The target is a bacterial protein annotated as FIG038648: MoaD and/or ThiS families.

Target sequence: MPKVKIPTPLRQYTGGESQVDVGGGTAGDALGNLATEYPDLKQHLYTGDGKLRSFVNVYKGDEDIRYLDGPDTEVGEGDELSIIPSIAGGRCL

Starting antibody Fv, numbered sequentially along each chain: VH: QVQLVQSGAEVKKPGSSVKVSCKASGYTNTYAFFSWVRQAPGQGLEYLGIIALDDGETNYNEKFKGRVTITADKSTSTAYMELSSLRSEDTAVYYCARGPIKRRPGENKAPVWGQGTMVTVSS VL: DVVMTQSPLSLPVTLGQPASISCRSSQSVEDSEGNTWLYWFQQRPGQSPRRLIYKVSNRDSGVPDRFSGSGSGTDFTLKISRVEAEDVGVYYCMQGKISTITFGQGTKLEIK

Backbone model:
Amino acid sequence: MPKVKIPTPLRQYTGGESQVDVGGGTAGDALGNLATEYPDLKQHLYTGDGKLRSFVNVYKGDEDIRYLDGPDTEVGEGDELSIIPSIAGGRCL
Amino acid sequence: QVQLVQSGAEVKKPGSSVKVSCKASGYTNTYAFFSWVRQAPGQGLEYLGIIALDDGETNYNEKFKGRVTITADKSTSTAYMELSSLRSEDTAVYYCARGPIKRRPGENKAPVWGQGTMVTVSS
Amino acid sequence: DVVMTQSPLSLPVTLGQPASISCRSSQSVEDSEGNTWLYWFQQRPGQSPRRLIYKVSNRDSGVPDRFSGSGSGTDFTLKISRVEAEDVGVYYCMQGKISTITFGQGTKLEIK
């Protein structure tokens, strides 16, 4: 199963876990399954209409999935996703 | 190659609105952020807000929330900033900037700035 | 809001001499991951702002190595080791930790 690394500010919503094993064949599936397992995390990852927040960065290994296939990026056994929240102003100037 | 071109100077009366455009060219990626910053004559820089080009998600400086509206047109890579209920203290050069989308967590590229748009508010 | 306070606000410097600009934040700009979101910008006369330094001490591409940044906590410094004529302009620090970004008041560097 892919692993998702949880950033320190969000670990309060995963019971303190720094990594969570999730099912899913794509990055989008993996993140969705993560949010299903930890519902309090959902509002920090997704907008109200179910899209991944533009200010939340997701990496497969060391590459942002927006440079791959976005939510459709394939993930498999041994792959690692990292969630890095973006602080909008400072990270875009 | 990468350019941000802003709309021309505007002269406005108090109480009216202004809408400044910022068109980006030379980009191939639809995941982009546009920030708006203003500078009154002889003064420092002041942040207005930001928009994500792909889905229109915004974040505003609370000082301007209610008077500022930032929008984008994904098909033309253009961001817009509208400021309503104009006052004389809104006289400033308005800048847009496009922040890079980082490919890797440690990667960094300098943002690109537009040339600025002078907005003058006077009776 | 985080208040960014620069000193001096006016900085006349002799060509070839060092210059130093202080920036103080009203609260820490370090996040829980150990990143410090402190930036320096240059605005030459008649030009748009240009970022020089990101995350305290990292020079952007094309920024001469005579520019350096340092600091921690709430106290930060931009140094120019040998001022050149092209360095004339206004320098701003900026915090990017809190979503509402704030800039310092600016330091006007002039050749005397």

All structures and binding effects described here are computed predictions, not measurements.

## Mutant 1: heavy Ala97Val

Heavy Ala97, at the base of CDR-H3, only grazes target Leu93. Carrying Ala97Val, the modelled complex appears about as stable as the starting one, which remains the working design. Valine sits more snugly against Leu93, but heavy Ser35 loses its contact with that residue, so gains and losses may cancel.

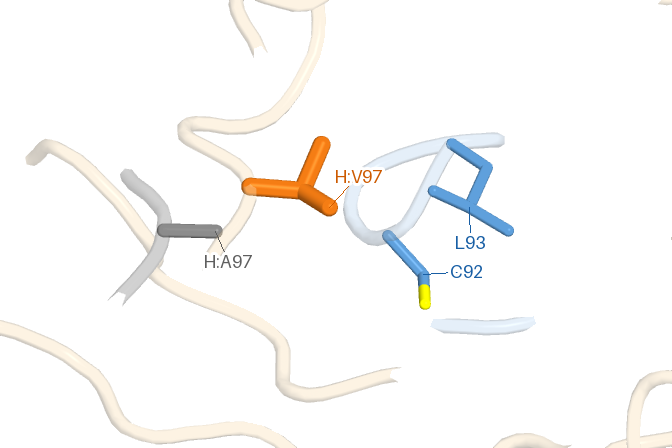
Heavy Ala97Val, with the old side chain in gray, the new one in orange, and target Cys92 and Leu93 in blue. Only one of the repeated predictions is pictured each time, with dashes for its possible hydrogen bonds; the text goes by what most predictions agree on, which may be fewer bonds.

## Mutant 2: heavy Asp55Leu

Heavy Asp55 in CDR-H2 hydrogen-bonds to Ser54 in a target loop. The predicted affinity conferred by Asp55Leu far exceeds that of the working design, and the change is kept. Leucine gives up the hydrogen bond and lies against target Lys51. Lysine has a long hydrocarbon stem beneath its charge, which probably offers leucine a nonpolar surface.

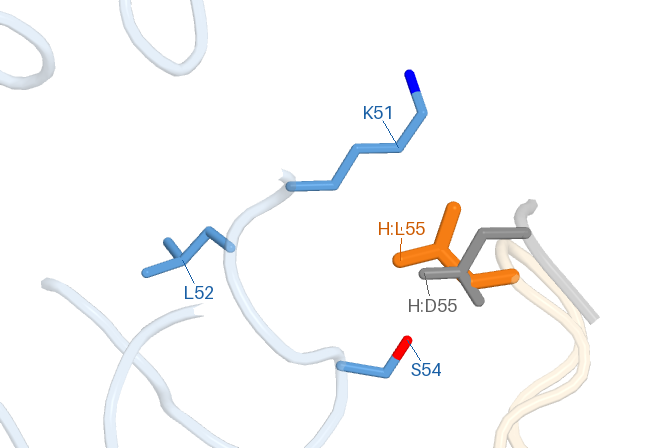
Heavy Asp55Leu beside target Lys51, Leu52 and Ser54.

## Mutant 3: heavy Arg104Lys

Heavy Arg104 in CDR-H3 forms salt bridges with target Asp62 and Glu63. Following Arg104Lys, computed affinity is roughly maintained, and the working design keeps arginine. Lysine pairs with Asp62 alone, suggesting that the bridge from this position to Glu63 adds little.

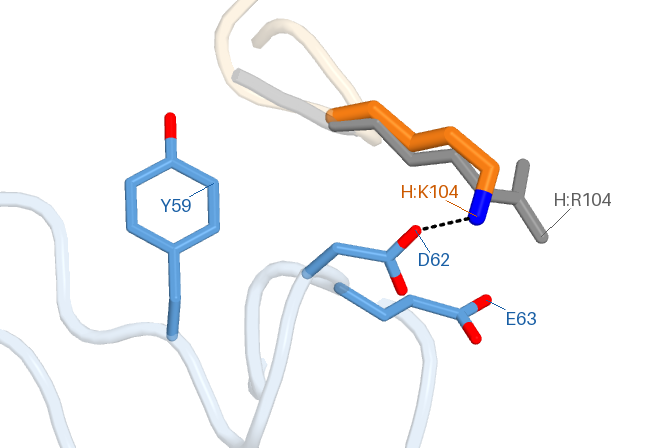
Heavy Arg104Lys with target Tyr59, Asp62 and Glu63.

## Mutant 4: heavy Glu57Gln

Heavy Glu57 in CDR-H2 forms a salt bridge with target Arg53, hydrogen-bonds to the Ser54 backbone and rests against Phe55. According to the model, Glu57Gln likely diminishes binding greatly, so it is set aside. Glutamine still touches Arg53 and hydrogen-bonds to Ser54, but the salt bridge, the Phe55 contact and some CDR-H3 contacts disappear. Since the two side chains are nearly the same shape, the missing charge is the likeliest cause.

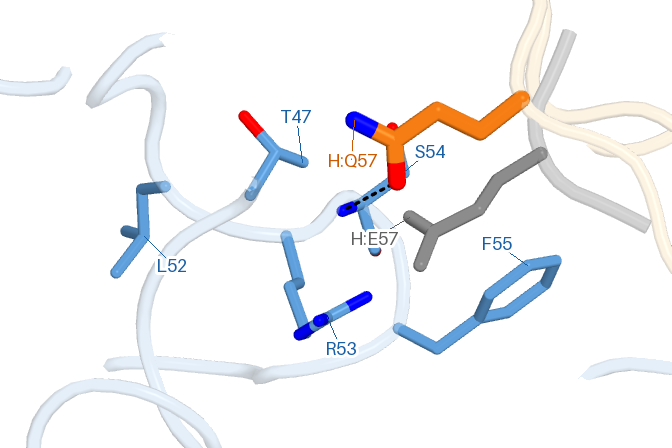
Heavy Glu57Gln with target Arg53, Ser54 and Phe55.

## Mutant 5: heavy Glu57Tyr/Lys102Val

Tyrosine replaces the glutamate paired with target Arg53, while valine replaces a CDR-H3 lysine that brushes target Tyr59, Asp64 and Tyr67. In the Glu57Tyr/Lys102Val mutant, the antibody's predicted hold is far weaker, and neither change is kept. The model cannot place this mutant reliably, so its contacts are unknown. Losing the acidic group is a plausible cause, though the valine may contribute.

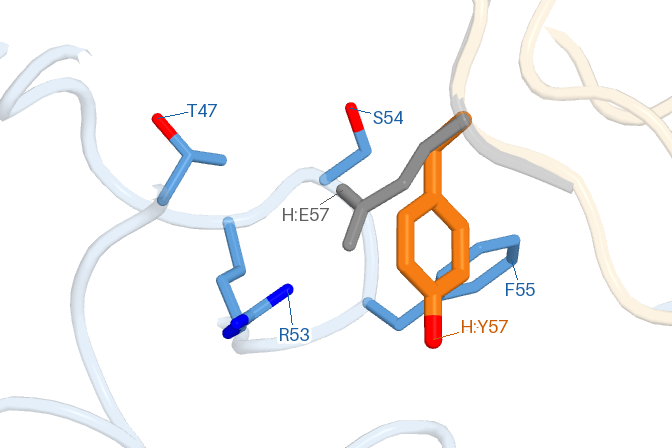
Heavy Glu57Tyr laid onto the working design's pose, near target Arg53, Ser54 and Phe55.

## Mutant 6: heavy Glu57Val

Here heavy Glu57, the partner of target Arg53, changes alone. With Glu57Val, the modelled complex appears far less stable than that of the working design, so glutamate stays. Again no dependable pose emerges. Amide, aromatic and branched replacements all lack a negative charge, which points to the salt bridge as the feature that matters.

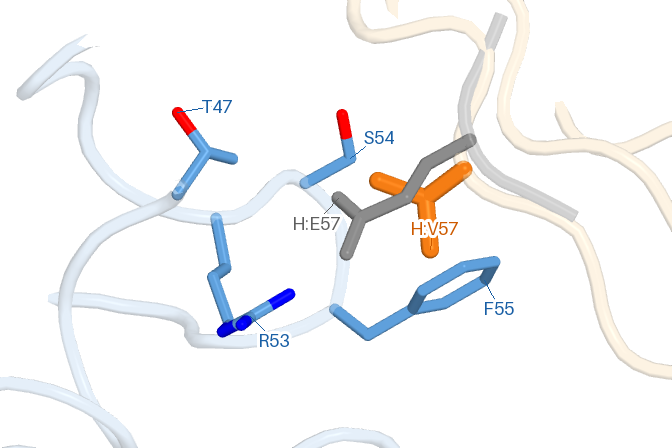
Heavy Glu57Val superimposed on the working design's pose, near target Arg53, Ser54 and Phe55.

## Mutant 7: heavy Ile101Arg/light Ile101Pro

Heavy Ile101 in CDR-H3 leans on target Arg66 and makes a backbone hydrogen bond to Tyr67. Light Ile101 in CDR-L3 touches target Gly89 and Leu93. The predicted affinity conferred by heavy Ile101Arg/light Ile101Pro far surpasses that of the working design, and both changes are carried forward.

Arginine retains the old contacts, lies along Tyr67 and adds hydrogen bonds to target Asn57 and the Ser54 backbone, although it comes close to the positive charge of Arg66. Proline settles against target Gly89 and Gly90, where the absence of side chains may suit a compact ring. This mutant cannot show how the gain is divided between the changes.

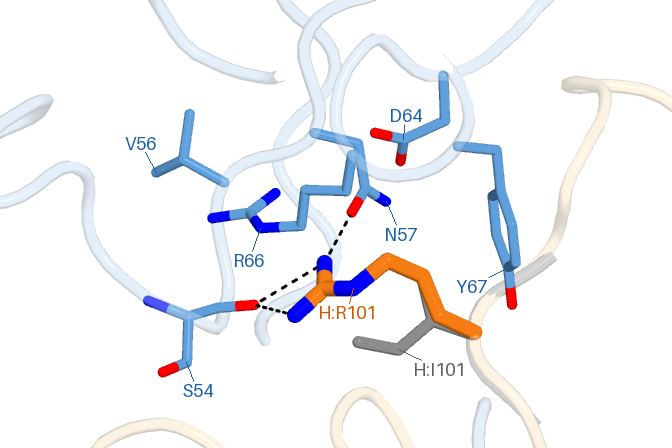
Heavy Ile101Arg among target Ser54, Asn57, Arg66 and Tyr67.

## Mutant 8: heavy Arg101Val

The newly installed heavy Arg101 reaches target Ser54 and Asn57 as well as Arg66 and Tyr67. The model indicates that Arg101Val likely diminishes binding, so arginine is retained. Valine preserves only the interactions with Tyr67. Because light Pro101 is present in both designs, the comparison suggests that arginine's reach and hydrogen-bonding tip contribute in their own right, despite the nearby like charge.

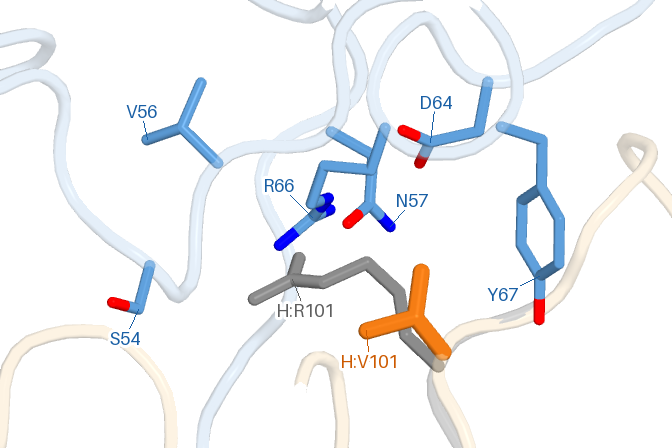
Heavy Arg101Val among target Ser54, Asn57, Arg66 and Tyr67.

## Mutant 9: heavy Gly99Lys

Heavy Gly99 in CDR-H3 makes no consistent contact with the target. Following Gly99Lys, computed affinity increases, and the change joins the working design. Lysine runs alongside target Cys92 and hydrogen-bonds to the backbone of Arg91 and Leu93, while some other antibody contacts with Leu93 are lost. The benefit may come from filling space that glycine leaves empty at the target's C-terminal end, with possible help from the hydrogen bonds.

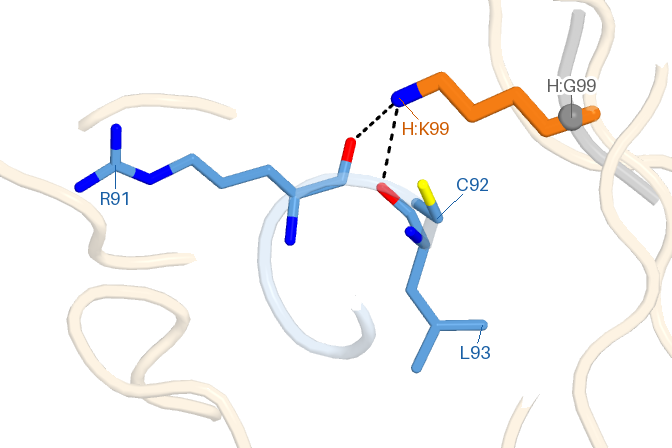
Heavy Gly99Lys beside target Arg91, Cys92 and Leu93.

## Mutant 10: heavy Arg104Tyr

In the current working design, heavy Arg104 forms a salt bridge only with target Asp62. In the Arg104Tyr mutant, the predicted hold on the target is essentially unchanged, and the change is not adopted. Tyrosine trades that bridge for contact with target Glu63. With both lysine and tyrosine tolerated, this position seems to depend little on a particular shape or charge.

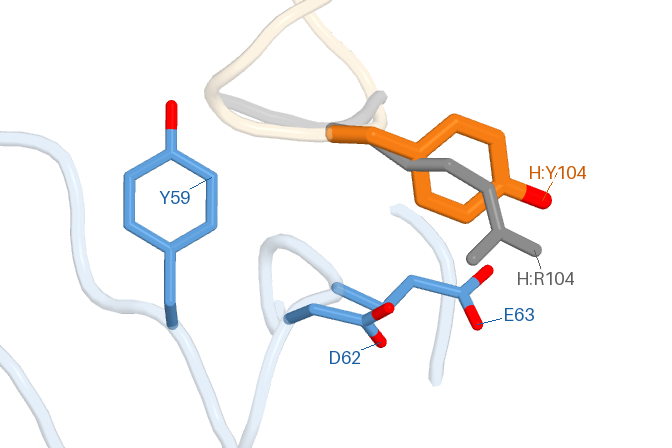
Heavy Arg104Tyr with target Tyr59, Asp62 and Glu63.

## Mutant 11: light Ser99Asp

Light Ser99 in CDR-L3 skims the target from Ile87 to Gly90. Carrying Ser99Asp, the modelled complex appears about as stable as that of the working design, so serine stays. Aspartate makes firmer contact with Ile87, but this stretch has no positive side chain to pair with, which may be why it brings no clear benefit.

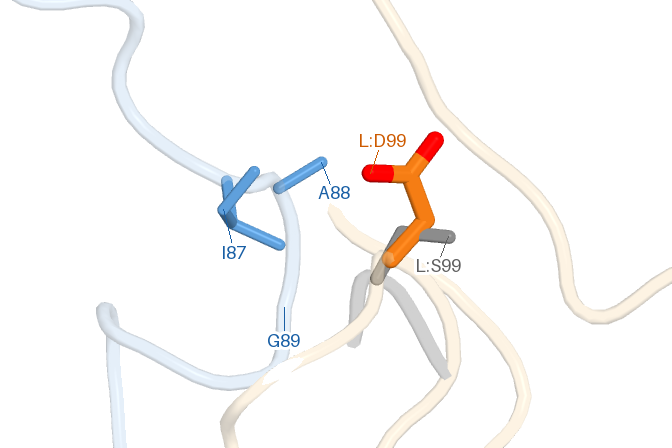
Light Ser99Asp next to target Ile87, Ala88 and Gly89.

## Mutant 12: heavy Arg101Tyr/Pro111Leu

Both changes fall in CDR-H3, where Arg101 hydrogen-bonds to target Ser54 and Asn57, and Pro111 rests against target Leu93. The predicted affinity conferred by Arg101Tyr/Pro111Leu trails that of the working design by a wide margin, and the pair is dropped. Leucine maintains the Leu93 contact, but tyrosine touches only target Arg66. Heavy Lys99 also loses its hydrogen bond to Leu93, and heavy Arg103 its salt bridge to target Glu63. Losing arginine's bonds, losing proline's restraint on the loop, or both could be responsible.

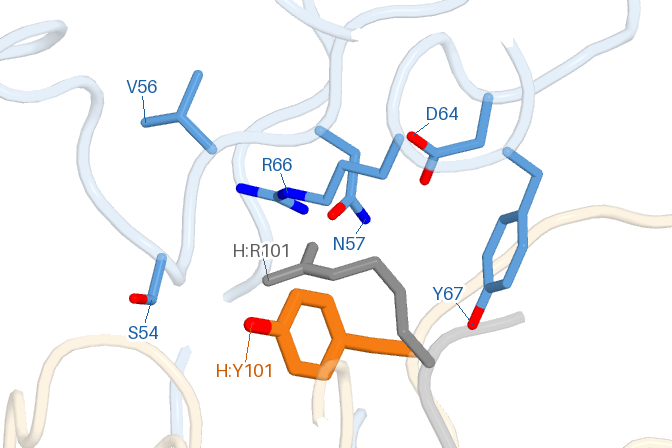
Heavy Arg101Tyr among target Ser54, Asn57, Arg66 and Tyr67.

## Mutant 13: heavy Leu55Val

Heavy Leu55 lies against target Lys51. Following Leu55Val, computed affinity decreases, and the working design keeps leucine. The shorter valine scarcely reaches Lys51 or Ser54, and neighbouring heavy Glu57 loses a hydrogen bond to target Ser54. Nonpolar character alone therefore seems insufficient without the length to span the gap.

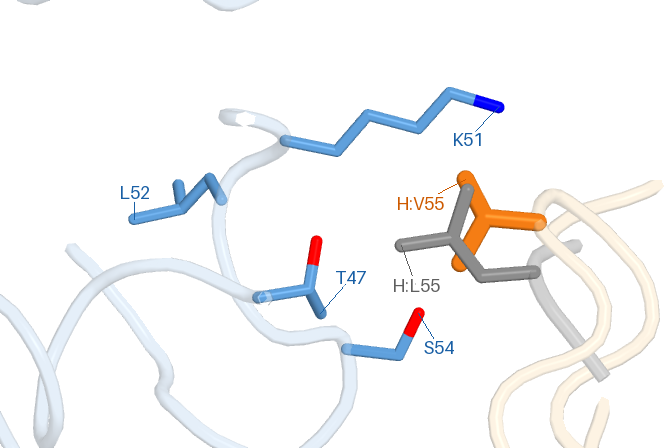
Heavy Leu55Val beside target Lys51, Leu52 and Ser54.

## Mutant 14: heavy Phe33Lys

Heavy Phe33 in CDR-H1 contacts both target Phe55 and Cys92. By the model's account, Phe33Lys likely diminishes binding, so it is not carried forward. Lysine still meets Phe55 but loses Cys92, and heavy Lys102 now sits near the similarly charged target Arg91. A broad aromatic ring probably fits this nonpolar patch better than a flexible, charged chain.

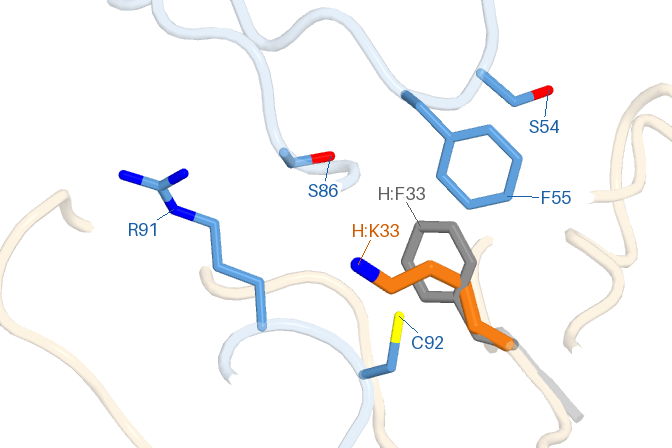
Heavy Phe33Lys with target Phe55, Arg91 and Cys92.

## Mutant 15: heavy Asn59Tyr/Lys99Ile

Heavy Asn59 in CDR-H2 touches target Ala88, while heavy Lys99 contacts target Cys92 and hydrogen-bonds to the backbone on either side. In the Asn59Tyr/Lys99Ile mutant, the predicted hold is about the same, and the working design stands. Tyrosine keeps the Ala88 contact, and isoleucine keeps Cys92 without lysine's hydrogen bonds. Filling the space at heavy position 99 may thus matter more than charge, although tyrosine could be masking a loss.

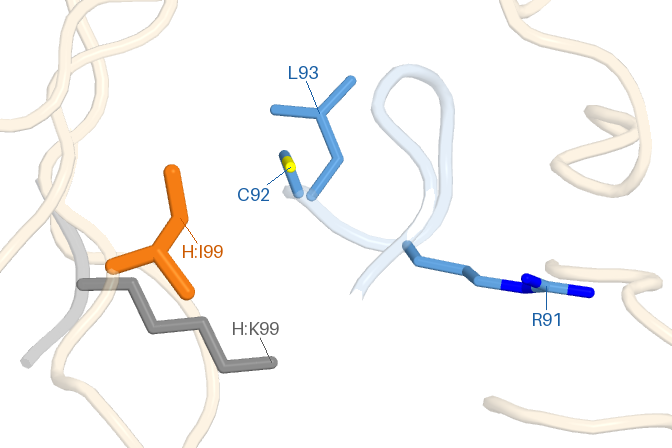
Heavy Lys99Ile beside target Arg91, Cys92 and Leu93.

## What the predictions favor

The best design in the series carries heavy Asp55Leu/Gly99Lys/Ile101Arg and light Ile101Pro. It is predicted to bind far better than the starting antibody, and its interface is modelled with confidence.

Final design: VH: QVQLVQSGAEVKKPGSSVKVSCKASGYTNTYAFFSWVRQAPGQGLEYLGIIALDLGETNYNEKFKGRVTITADKSTSTAYMELSSLRSEDTAVYYCARKPRKRRPGENKAPVWGQGTMVTVSS VL: DVVMTQSPLSLPVTLGQPASISCRSSQSVEDSEGNTWLYWFQQRPGQSPRRLIYKVSNRDSGVPDRFSGSGSGTDFTLKISRVEAEDVGVYYCMQGKISTPTFGQGTKLEIK

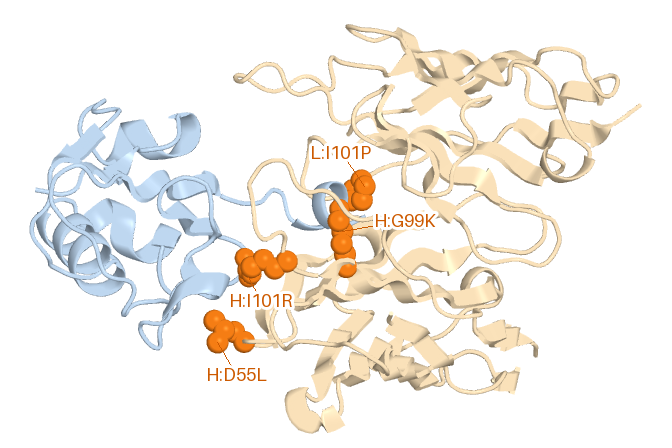
The whole final complex, with the target in pale blue, the antibody in pale orange and the side chains that differ from the start as orange spheres.

Along the target loop from Lys51 to Phe55, the predictions favor glutamate at heavy 57 to pair with Arg53, a nonpolar side chain with leucine's reach at heavy 55, and an aromatic ring at heavy 33 against Phe55 and Cys92. At heavy 101 they favor arginine, long enough to hydrogen-bond to target Ser54 and Asn57 while resting on Arg66 and Tyr67.

At the target's C-terminal end, they favor a substantial side chain at heavy 99 against Cys92. Light Pro101 fits against target Gly89 and Gly90, though its contribution is not isolated. The salt bridges from light Asp31 to target Arg91 and from heavy Arg103 to target Glu63 appear in both the starting and final designs, but are not tested directly.

Heavy 97, heavy 104 and light 99 tolerate the changes tried without clear gain. The changes the predictions warn against are removing the negative charge at heavy 57, shortening heavy 55 or 101 to valine, and replacing the ring at heavy 33 with lysine.